The target is nicotinate-nucleotide adenylyltransferase from Zhouia amylolytica.

Target sequence: MKTFIFGLVFLGFTNLTAAQEVIASVNYDNSSFKSELTTPLKNSEYLSNFDTKNVSEVISDFQKYVANYDLANAKIYTSEDPSIYHISFSEGNNRVEATYNQEGALISCIEKYENVRLPLTISSKIARQYPDWEFNKVHCTIKYVKNSDAIIAYEVAIKKDSKRKTVKYTL

Starting minibinder sequence: MLTEEEKRELFLEILNFLIDEGIRDAAEAGIPLGEEERAAILAESIRMAKTIFPEAVRDAEEAKAIRTGEGPPLRVDVERTPV

Structure prediction before any mutation:
Amino acid sequence: MKTFIFGLVFLGFTNLTAAQEVIASVNYDNSSFKSELTTPLKNSEYLSNFDTKNVSEVISDFQKYVANYDLANAKIYTSEDPSIYHISFSEGNNRVEATYNQEGALISCIEKYENVRLPLTISSKIARQYPDWEFNKVHCTIKYVKNSDAIIAYEVAIKKDSKRKTVKYTL
Amino acid sequence: MLTEEEKRELFLEILNFLIDEGIRDAAEAGIPLGEEERAAILAESIRMAKTIFPEAVRDAEEAKAIRTGEGPPLRVDVERTPV
Repeated sequence: MKTFIFGLVFLGFTNLTAAQEVIASVNYDNSSFKSELTTPLKNSEYLSNFDTKNVSEVISDFQKYVANYDLANAKIYTSEDPSIYHISFSEGNNRVEATYNQEGALISCIEKYENVRLPLTISSKIARQYPDWEFNKVHCTIKYVKNSDAIIAYEVAIKKDSKRKTVKYTL
Repeated sequence: MLTEEEKRELFLEILNFLIDEGIRDAAEAGIPLGEEERAAILAESIRMAKTIFPEAVRDAEEAKAIRTGEGPPLRVDVERTPV
């Protein structure tokens, strides 16, 4: 199966990344209104902080749900009184506390995830610095405020025999 | 649960990333990549991939369970504060 692994590495991945961006652009243009993915996209400033290099697919899917939450159809929503909406999203041990304005724009959020896939840039740093240590638990915390870059922090518990350590990485 | 094919694909994804990283690190350090240097990068990349793989599998299986509806239910609580 992988008789050409070096060839694949040298020829494939940078072109695949560019192709993925083109495919996303084409899907946007090719939307005979694939509305759930293209337009209207909500809270694109928030989403622009994230890609496959810094968050896992589980996190990304949860963030897309938060970004596109239909606030106007919430039971307590009212257009008559100016209000701020605090929304708590949870799925197992994954949670987001988000604050929206009346127009559905995300003012801020704090996200907490357990046992999500580490970015490989982090996994490789740990594997180099702590040879033969096992990964035990992963926590991810994300903090976002409108008009600011998001802060993405990983806490990784590692172990070797009776030794335990927690290492932290902010992206 | 991940199938054996899915596990193999995940391992190779990790391995390819580590090989690319090793090649890039050598280039940044000005180390020419002869046969011995490439073999060393591969061997270290395999060792590191084996260290990373168990956690990557666990996390991927959790993600698969969520996507297939086998995960915990989504809960949404909305609170309004007048300005």

All structures and effects on binding described here are computed predictions, not measurements.

## Design 1: I52Y and R80E

Is predicted binding preserved, improved, or reduced following the binder swaps I52Y and R80E?

Result: Reduced, so the starting design remains the baseline. In the binder's second helix, I52 rests against target S123, A127 and F135. In its strand, R80 lies against target I76, T78 and Y85 and hydrogen-bonds to S83. Neither replacement keeps a steady contact, and the binder sits differently. Tyrosine may be too bulky and glutamate too short or wrongly charged, but their effects cannot be separated.

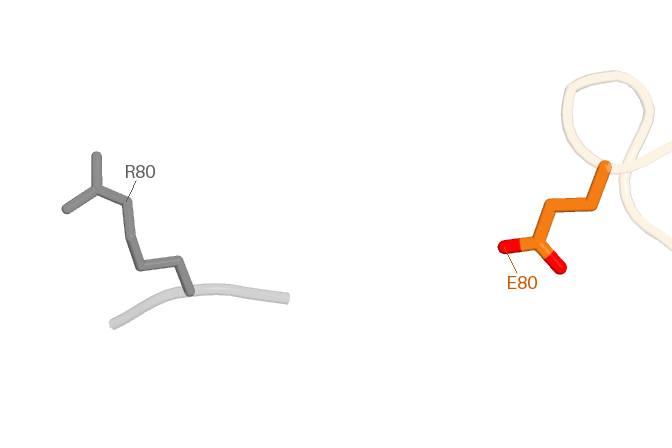
R80E, with the old binder overlaid on the new pose, the old side chain gray and the new orange; target residues, blue elsewhere, are too distant to draw. Throughout, dashed lines are the polar contacts of just the one model drawn; only those that persist from model to model count as bonds in the text.

## Design 2: M48E

Does M48E weaken the predicted interaction between binder and target?

Result: Yes, it weakens it, and the swap is dropped. M48, in the binder's second helix, contacts target S124, A127 and R128. Glutamate forms a salt bridge with R128 and still touches A127, but loses S124. The charge pair probably fails to make up for methionine's nonpolar fit against this target helix.

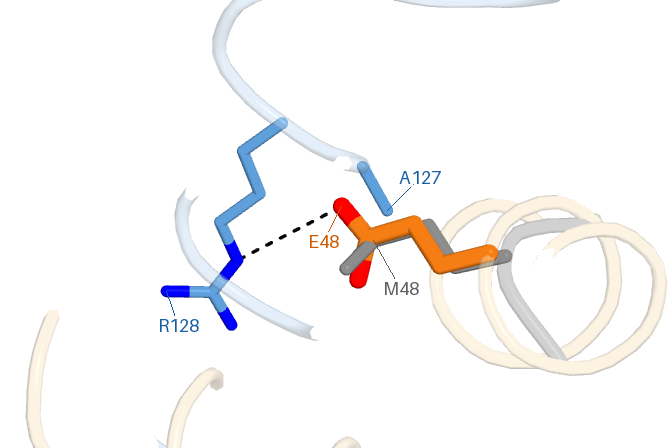
M48E beside target A127 and R128, with the old binder overlaid on the new pose.

## Design 3: L10I

Is the L10I variant predicted to be worse at binding than the baseline?

Result: No, it is better, and it becomes the baseline. L10, in the binder's first helix, only grazes target R117, and isoleucine has no steady target contact. The binder shifts position, but the contacts at this residue do not explain the gain.

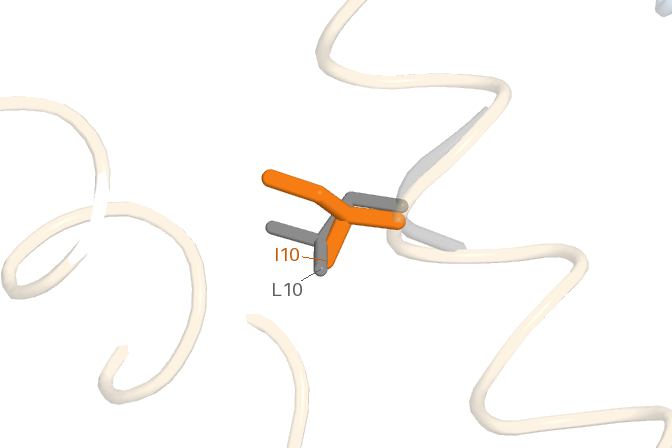
L10I, with the old binder overlaid on the new pose and no target residue near enough to draw.

## Design 4: M48E and R75A

Relative to the baseline, is the variant with M48E and R75A a tighter or a looser binder in the prediction?

Result: Far looser, so neither swap is kept. Binder E48 again pairs with target R128, while A75 keeps the strand's backbone hydrogen bond to target S90. The binder shifts, its D25 gaining a salt bridge to R128 and its T81 losing its packing against target I84. M48E was unfavorable alone and probably contributes here; the share due to R75A is unknown.

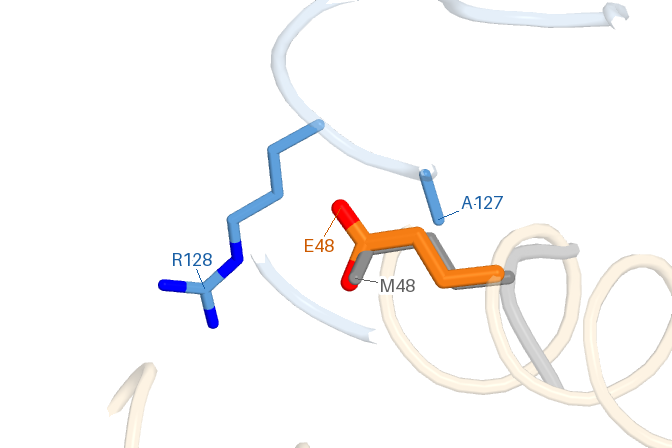
M48E near target A127 and R128, with the old binder overlaid on the new pose.

## Design 5: D20E

Would D20E be expected to strengthen how the binder grips the target?

Result: No, predicted binding stays roughly where it was, and the baseline stands. D20, in the binder's first helix, has no steady partner, whereas the longer glutamate reaches target F6. Binder N16 and I19 also gain contacts near the target's N terminus. Touching this segment appears to add little.

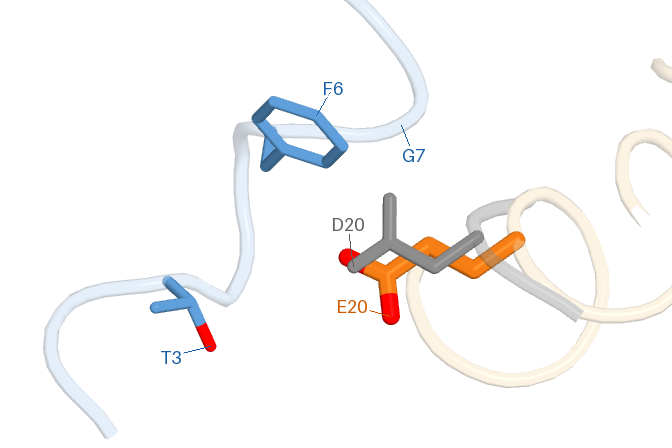
D20E with target T3, F6 and G7.

## Design 6: F17P and A56Q

Is modelled binding preserved, improved, or reduced following F17P and A56Q?

Result: Greatly reduced, and both swaps are discarded. In the binder's first helix, F17 covers target L120 and T121, while proline reaches only L120. The pose shifts, binder I14 loses target L120, and binder L18 and E21 lose target S124. In the second helix, Q56 keeps alanine's contact with target R117 and adds hydrogen bonds to R117 and the L118 backbone. Proline lacks the backbone NH that a helix needs, so a disturbed first helix is a plausible cause, though neither swap is tested alone.

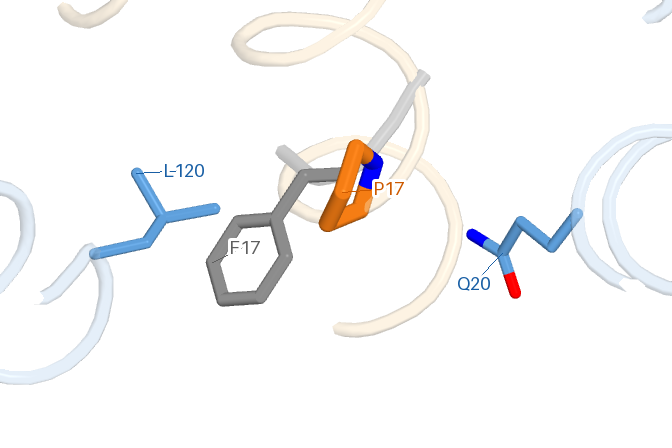
F17P with target Q20 and L120, the old binder overlaid on the new pose.

## Design 7: L74W and R80Q

Do L74W and R80Q weaken the computed interaction?

Result: No, it is essentially unaffected, and the baseline stays. In the binder's loop, W74 keeps leucine's contacts with target F62 and Y65 and adds E91. In the strand, Q80 loses target T78 but retains I76, Y85 and the S83 hydrogen bond. The binder shifts, and its T81 no longer rests against target I84. Glutamine seems to do much of arginine's job, unless the swaps offset each other.

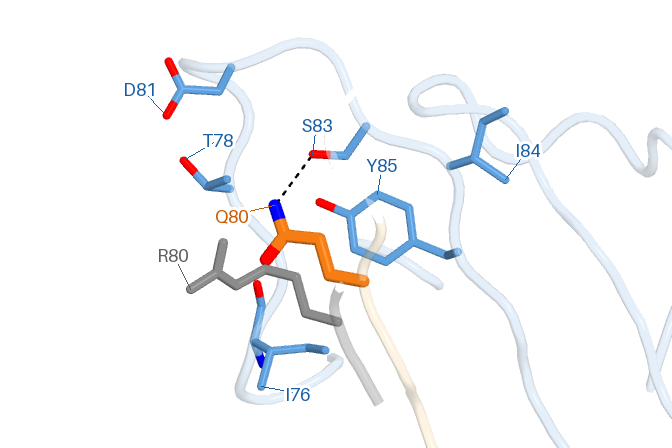
R80Q among target I76, T78, D81, S83, I84 and Y85.

## Design 8: F17Y

Is the F17Y variant expected to be worse at binding than the baseline?

Result: No, they are comparable, so the baseline is unchanged. Tyrosine in the binder's first helix covers target L120 and T121 as phenylalanine does. The pose shifts, and binder L42 meets target F13. The shared aromatic ring probably does the work, with the hydroxyl making little difference.

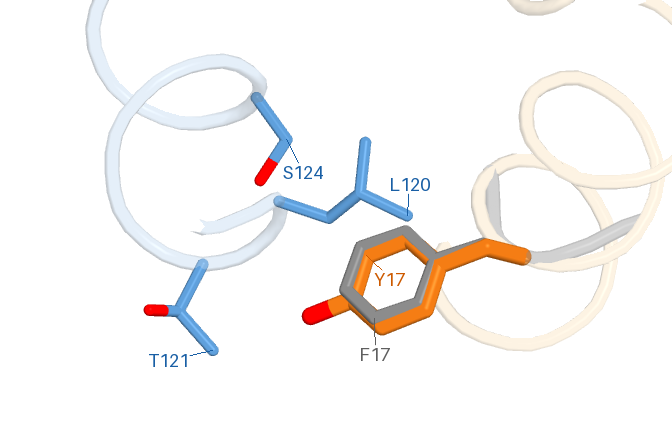
F17Y with target L120, T121 and S124, the old binder overlaid on the new pose.

## Design 9: A63Y

Relative to the baseline, is A63Y predicted to give a tighter or a looser binder?

Result: Neither; modelled affinity is about the same, and alanine stays. A63, in the binder's second helix, touches target E57. Tyrosine also reaches V58 and hydrogen-bonds to D61. However, binder I14 loses target L120, binder I66 loses target E91, and binder R67 loses its salt bridge to E57. Gains and losses may cancel.

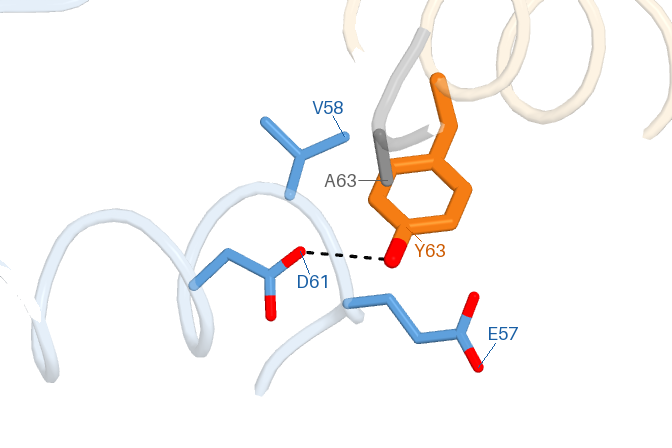
A63Y beside target E57, V58 and D61.

## Design 10: I66R and R75K

Would I66R and R75K strengthen the binder's predicted grip?

Result: Yes, they strengthen it, and both join the baseline. I66, in the binder's second helix, touches target E91. Arginine makes that contact a salt bridge and also reaches target D61 and F62. In the strand, K75 keeps the backbone hydrogen bond to target S90. A long, positive side chain suits this acidic patch, which may explain the gain, but neither swap is isolated.

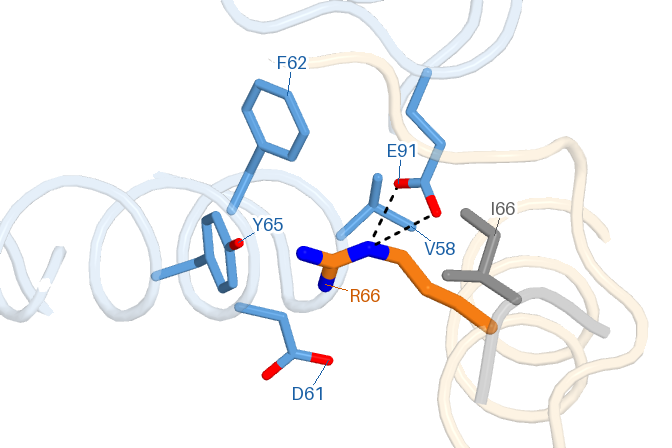
I66R among target V58, D61, F62, Y65 and E91.

## Design 11: N16E and F17Y

Is computed binding preserved, improved, or reduced following N16E and F17Y?

Result: Improved, and both first-helix swaps are carried forward. Binder N16 only brushes target G7, E16 has no steady partner, and Y17 keeps the ring against target L120 and T121. Elsewhere, binder M48, I52 and E55 gain target S124, L120 and R117, respectively. Binder E13 loses its salt bridge to R117, and binder R67 its packing against target E57. F17Y alone made little difference on an earlier baseline, so N16E or the combination may help seat the second helix.

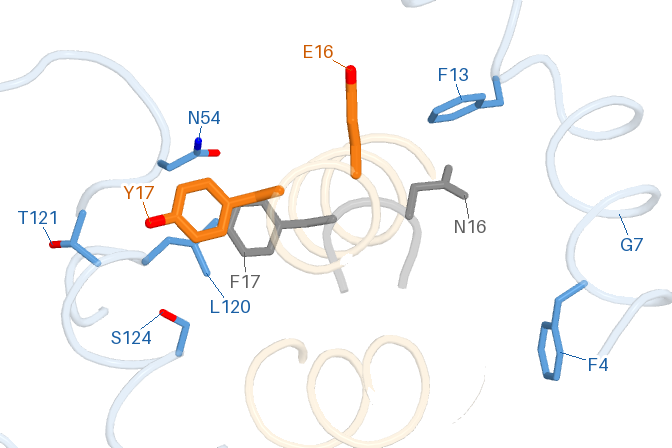
F17Y and N16E with target residues including G7, L120, T121 and S124.

## Design 12: D59K and R80L

Do D59K and R80L weaken the modelled interaction?

Result: Yes, greatly, and neither is kept. D59, in the binder's second helix, hydrogen-bonds to target S56 and the backbone of E57, V58 and R117. Lysine trades this network for a bond to the target N115 backbone and contacts with N115, V116 and R117. In the strand, L80 merely grazes target Y85, giving up I76, T78 and S83. The binder shifts, and its I52, E55 and A56 also lose contacts. Lysine cannot accept hydrogen bonds as aspartate does, and leucine's side chain forms none, so either swap could be costly.

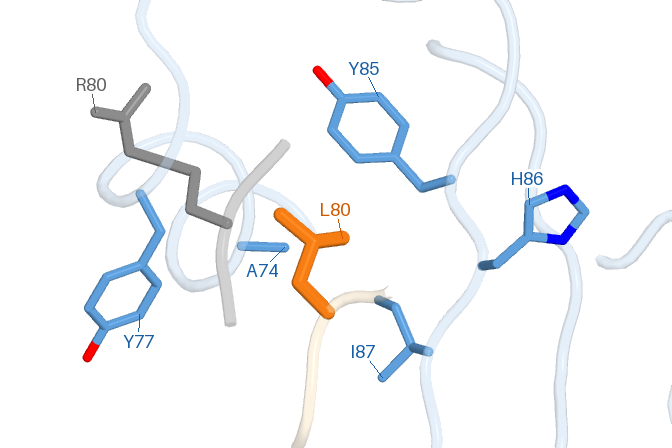
R80L with target A74, Y77, Y85, H86 and I87, the old binder overlaid on the new pose.

## Design 13: I52L

Is the I52L variant predicted to bind worse than the baseline?

Result: Yes, far worse, so isoleucine stays. In the binder's second helix, leucine keeps target S123 and F135 but loses L120. Binder E55 loses F135, while binder D59 loses its packing against target S56 and its bond to the V58 backbone, and lies near the like-charged target E57. The two side chains are the same size, so isoleucine's branching near the backbone probably matters for seating this helix.

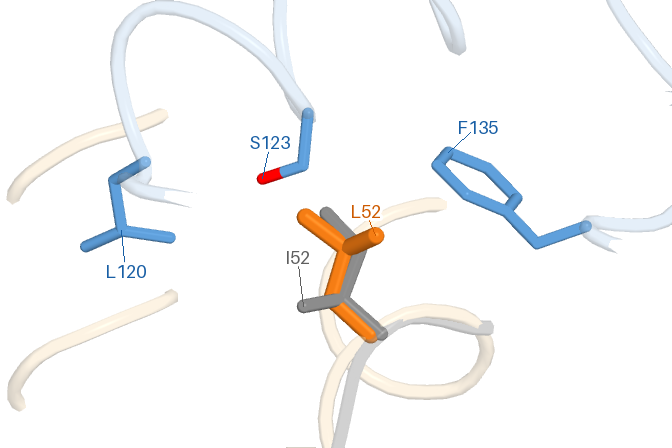
I52L with target L120, S123 and F135, the old binder overlaid on the new pose.

## Design 14: E55N and K75E

Relative to the baseline, are E55N and K75E expected to give a tighter or a looser binder?

Result: Neither; predicted affinity roughly matches the baseline, which stands. In the binder's second helix, N55 keeps target R117 and F135 and adds hydrogen bonds to the backbone of V116 and L118. Elsewhere, contacts are traded: binder E13 regains its salt bridge to R117, for example, while binder I52 loses target L120. Despite the reversed charge, binder E75 still bonds to target S90, presumably because that bond needs only the backbone.

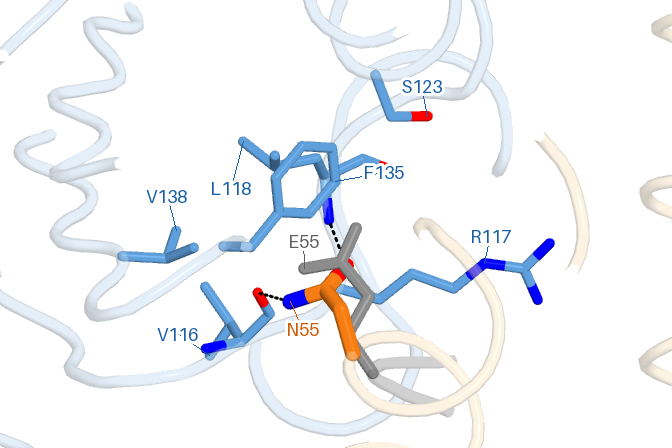
E55N among target V116, R117, L118, S123, F135 and V138.

## Design 15: P72G

Would P72G strengthen the binder's modelled grip?

Result: No, it weakens it, and proline stays. P72, in the binder's loop, nestles against target E91 and G92. Glycine replaces that packing with a backbone hydrogen bond to E91. Removing the ring probably costs both contact surface and loop stiffness.

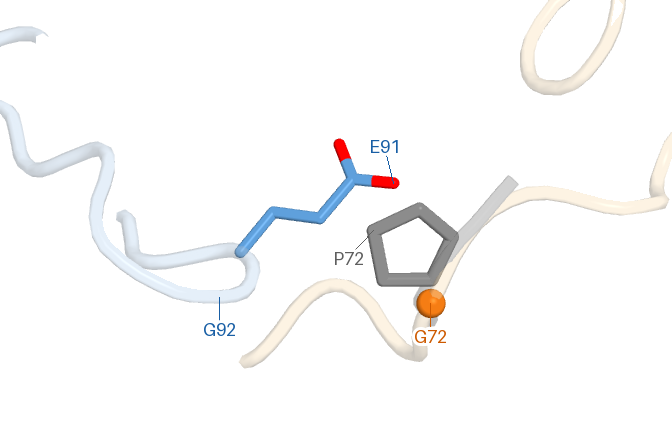
P72G beside target E91 and G92.

## What this target wants

The best design overall is design 11, which carries L10I, N16E, F17Y, I66R and R75K. It is predicted to bind far better than the start, and its interface is modelled with confidence.

Final sequence: MLTEEEKREIFLEILEYLIDEGIRDAAEAGIPLGEEERAAILAESIRMAKTIFPEAVRDAEEAKARRTGEGPPLKVDVERTPV

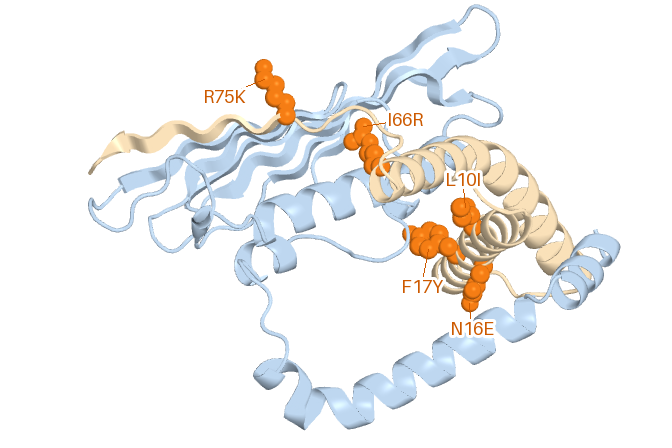
The whole final complex, with the target pale blue, the binder pale orange and side chains that differ from the start as orange spheres.

The predictions favor a binder strand whose backbone, at positions 75, 77, 79 and 81, pairs with target S90, S88, H86 and I84. Nonpolar binder residues at 74, 76 and 78 cover a patch including target F62, Y69 and I87. Binder position 80 appears to suit a long hydrogen-bond donor that reaches target S83, and position 72 favors proline.

On the binder's helices, they favor an aromatic ring at 17 against target L120 and T121, methionine at 48 against target A127 and R128, and isoleucine at 52 between target L120 and F135. The best design also uses aspartate at 59 to bond to the target backbone, and arginine at 66 to pair with target E91.

The predictions argue against M48E, I52L and P72G, each unfavorable alone. F17P, I52Y, D59K, R80E and R80L also look risky, though they appear only in paired swaps. Extra contacts often bring no predicted gain, so preserving the existing packing and hydrogen bonds comes first.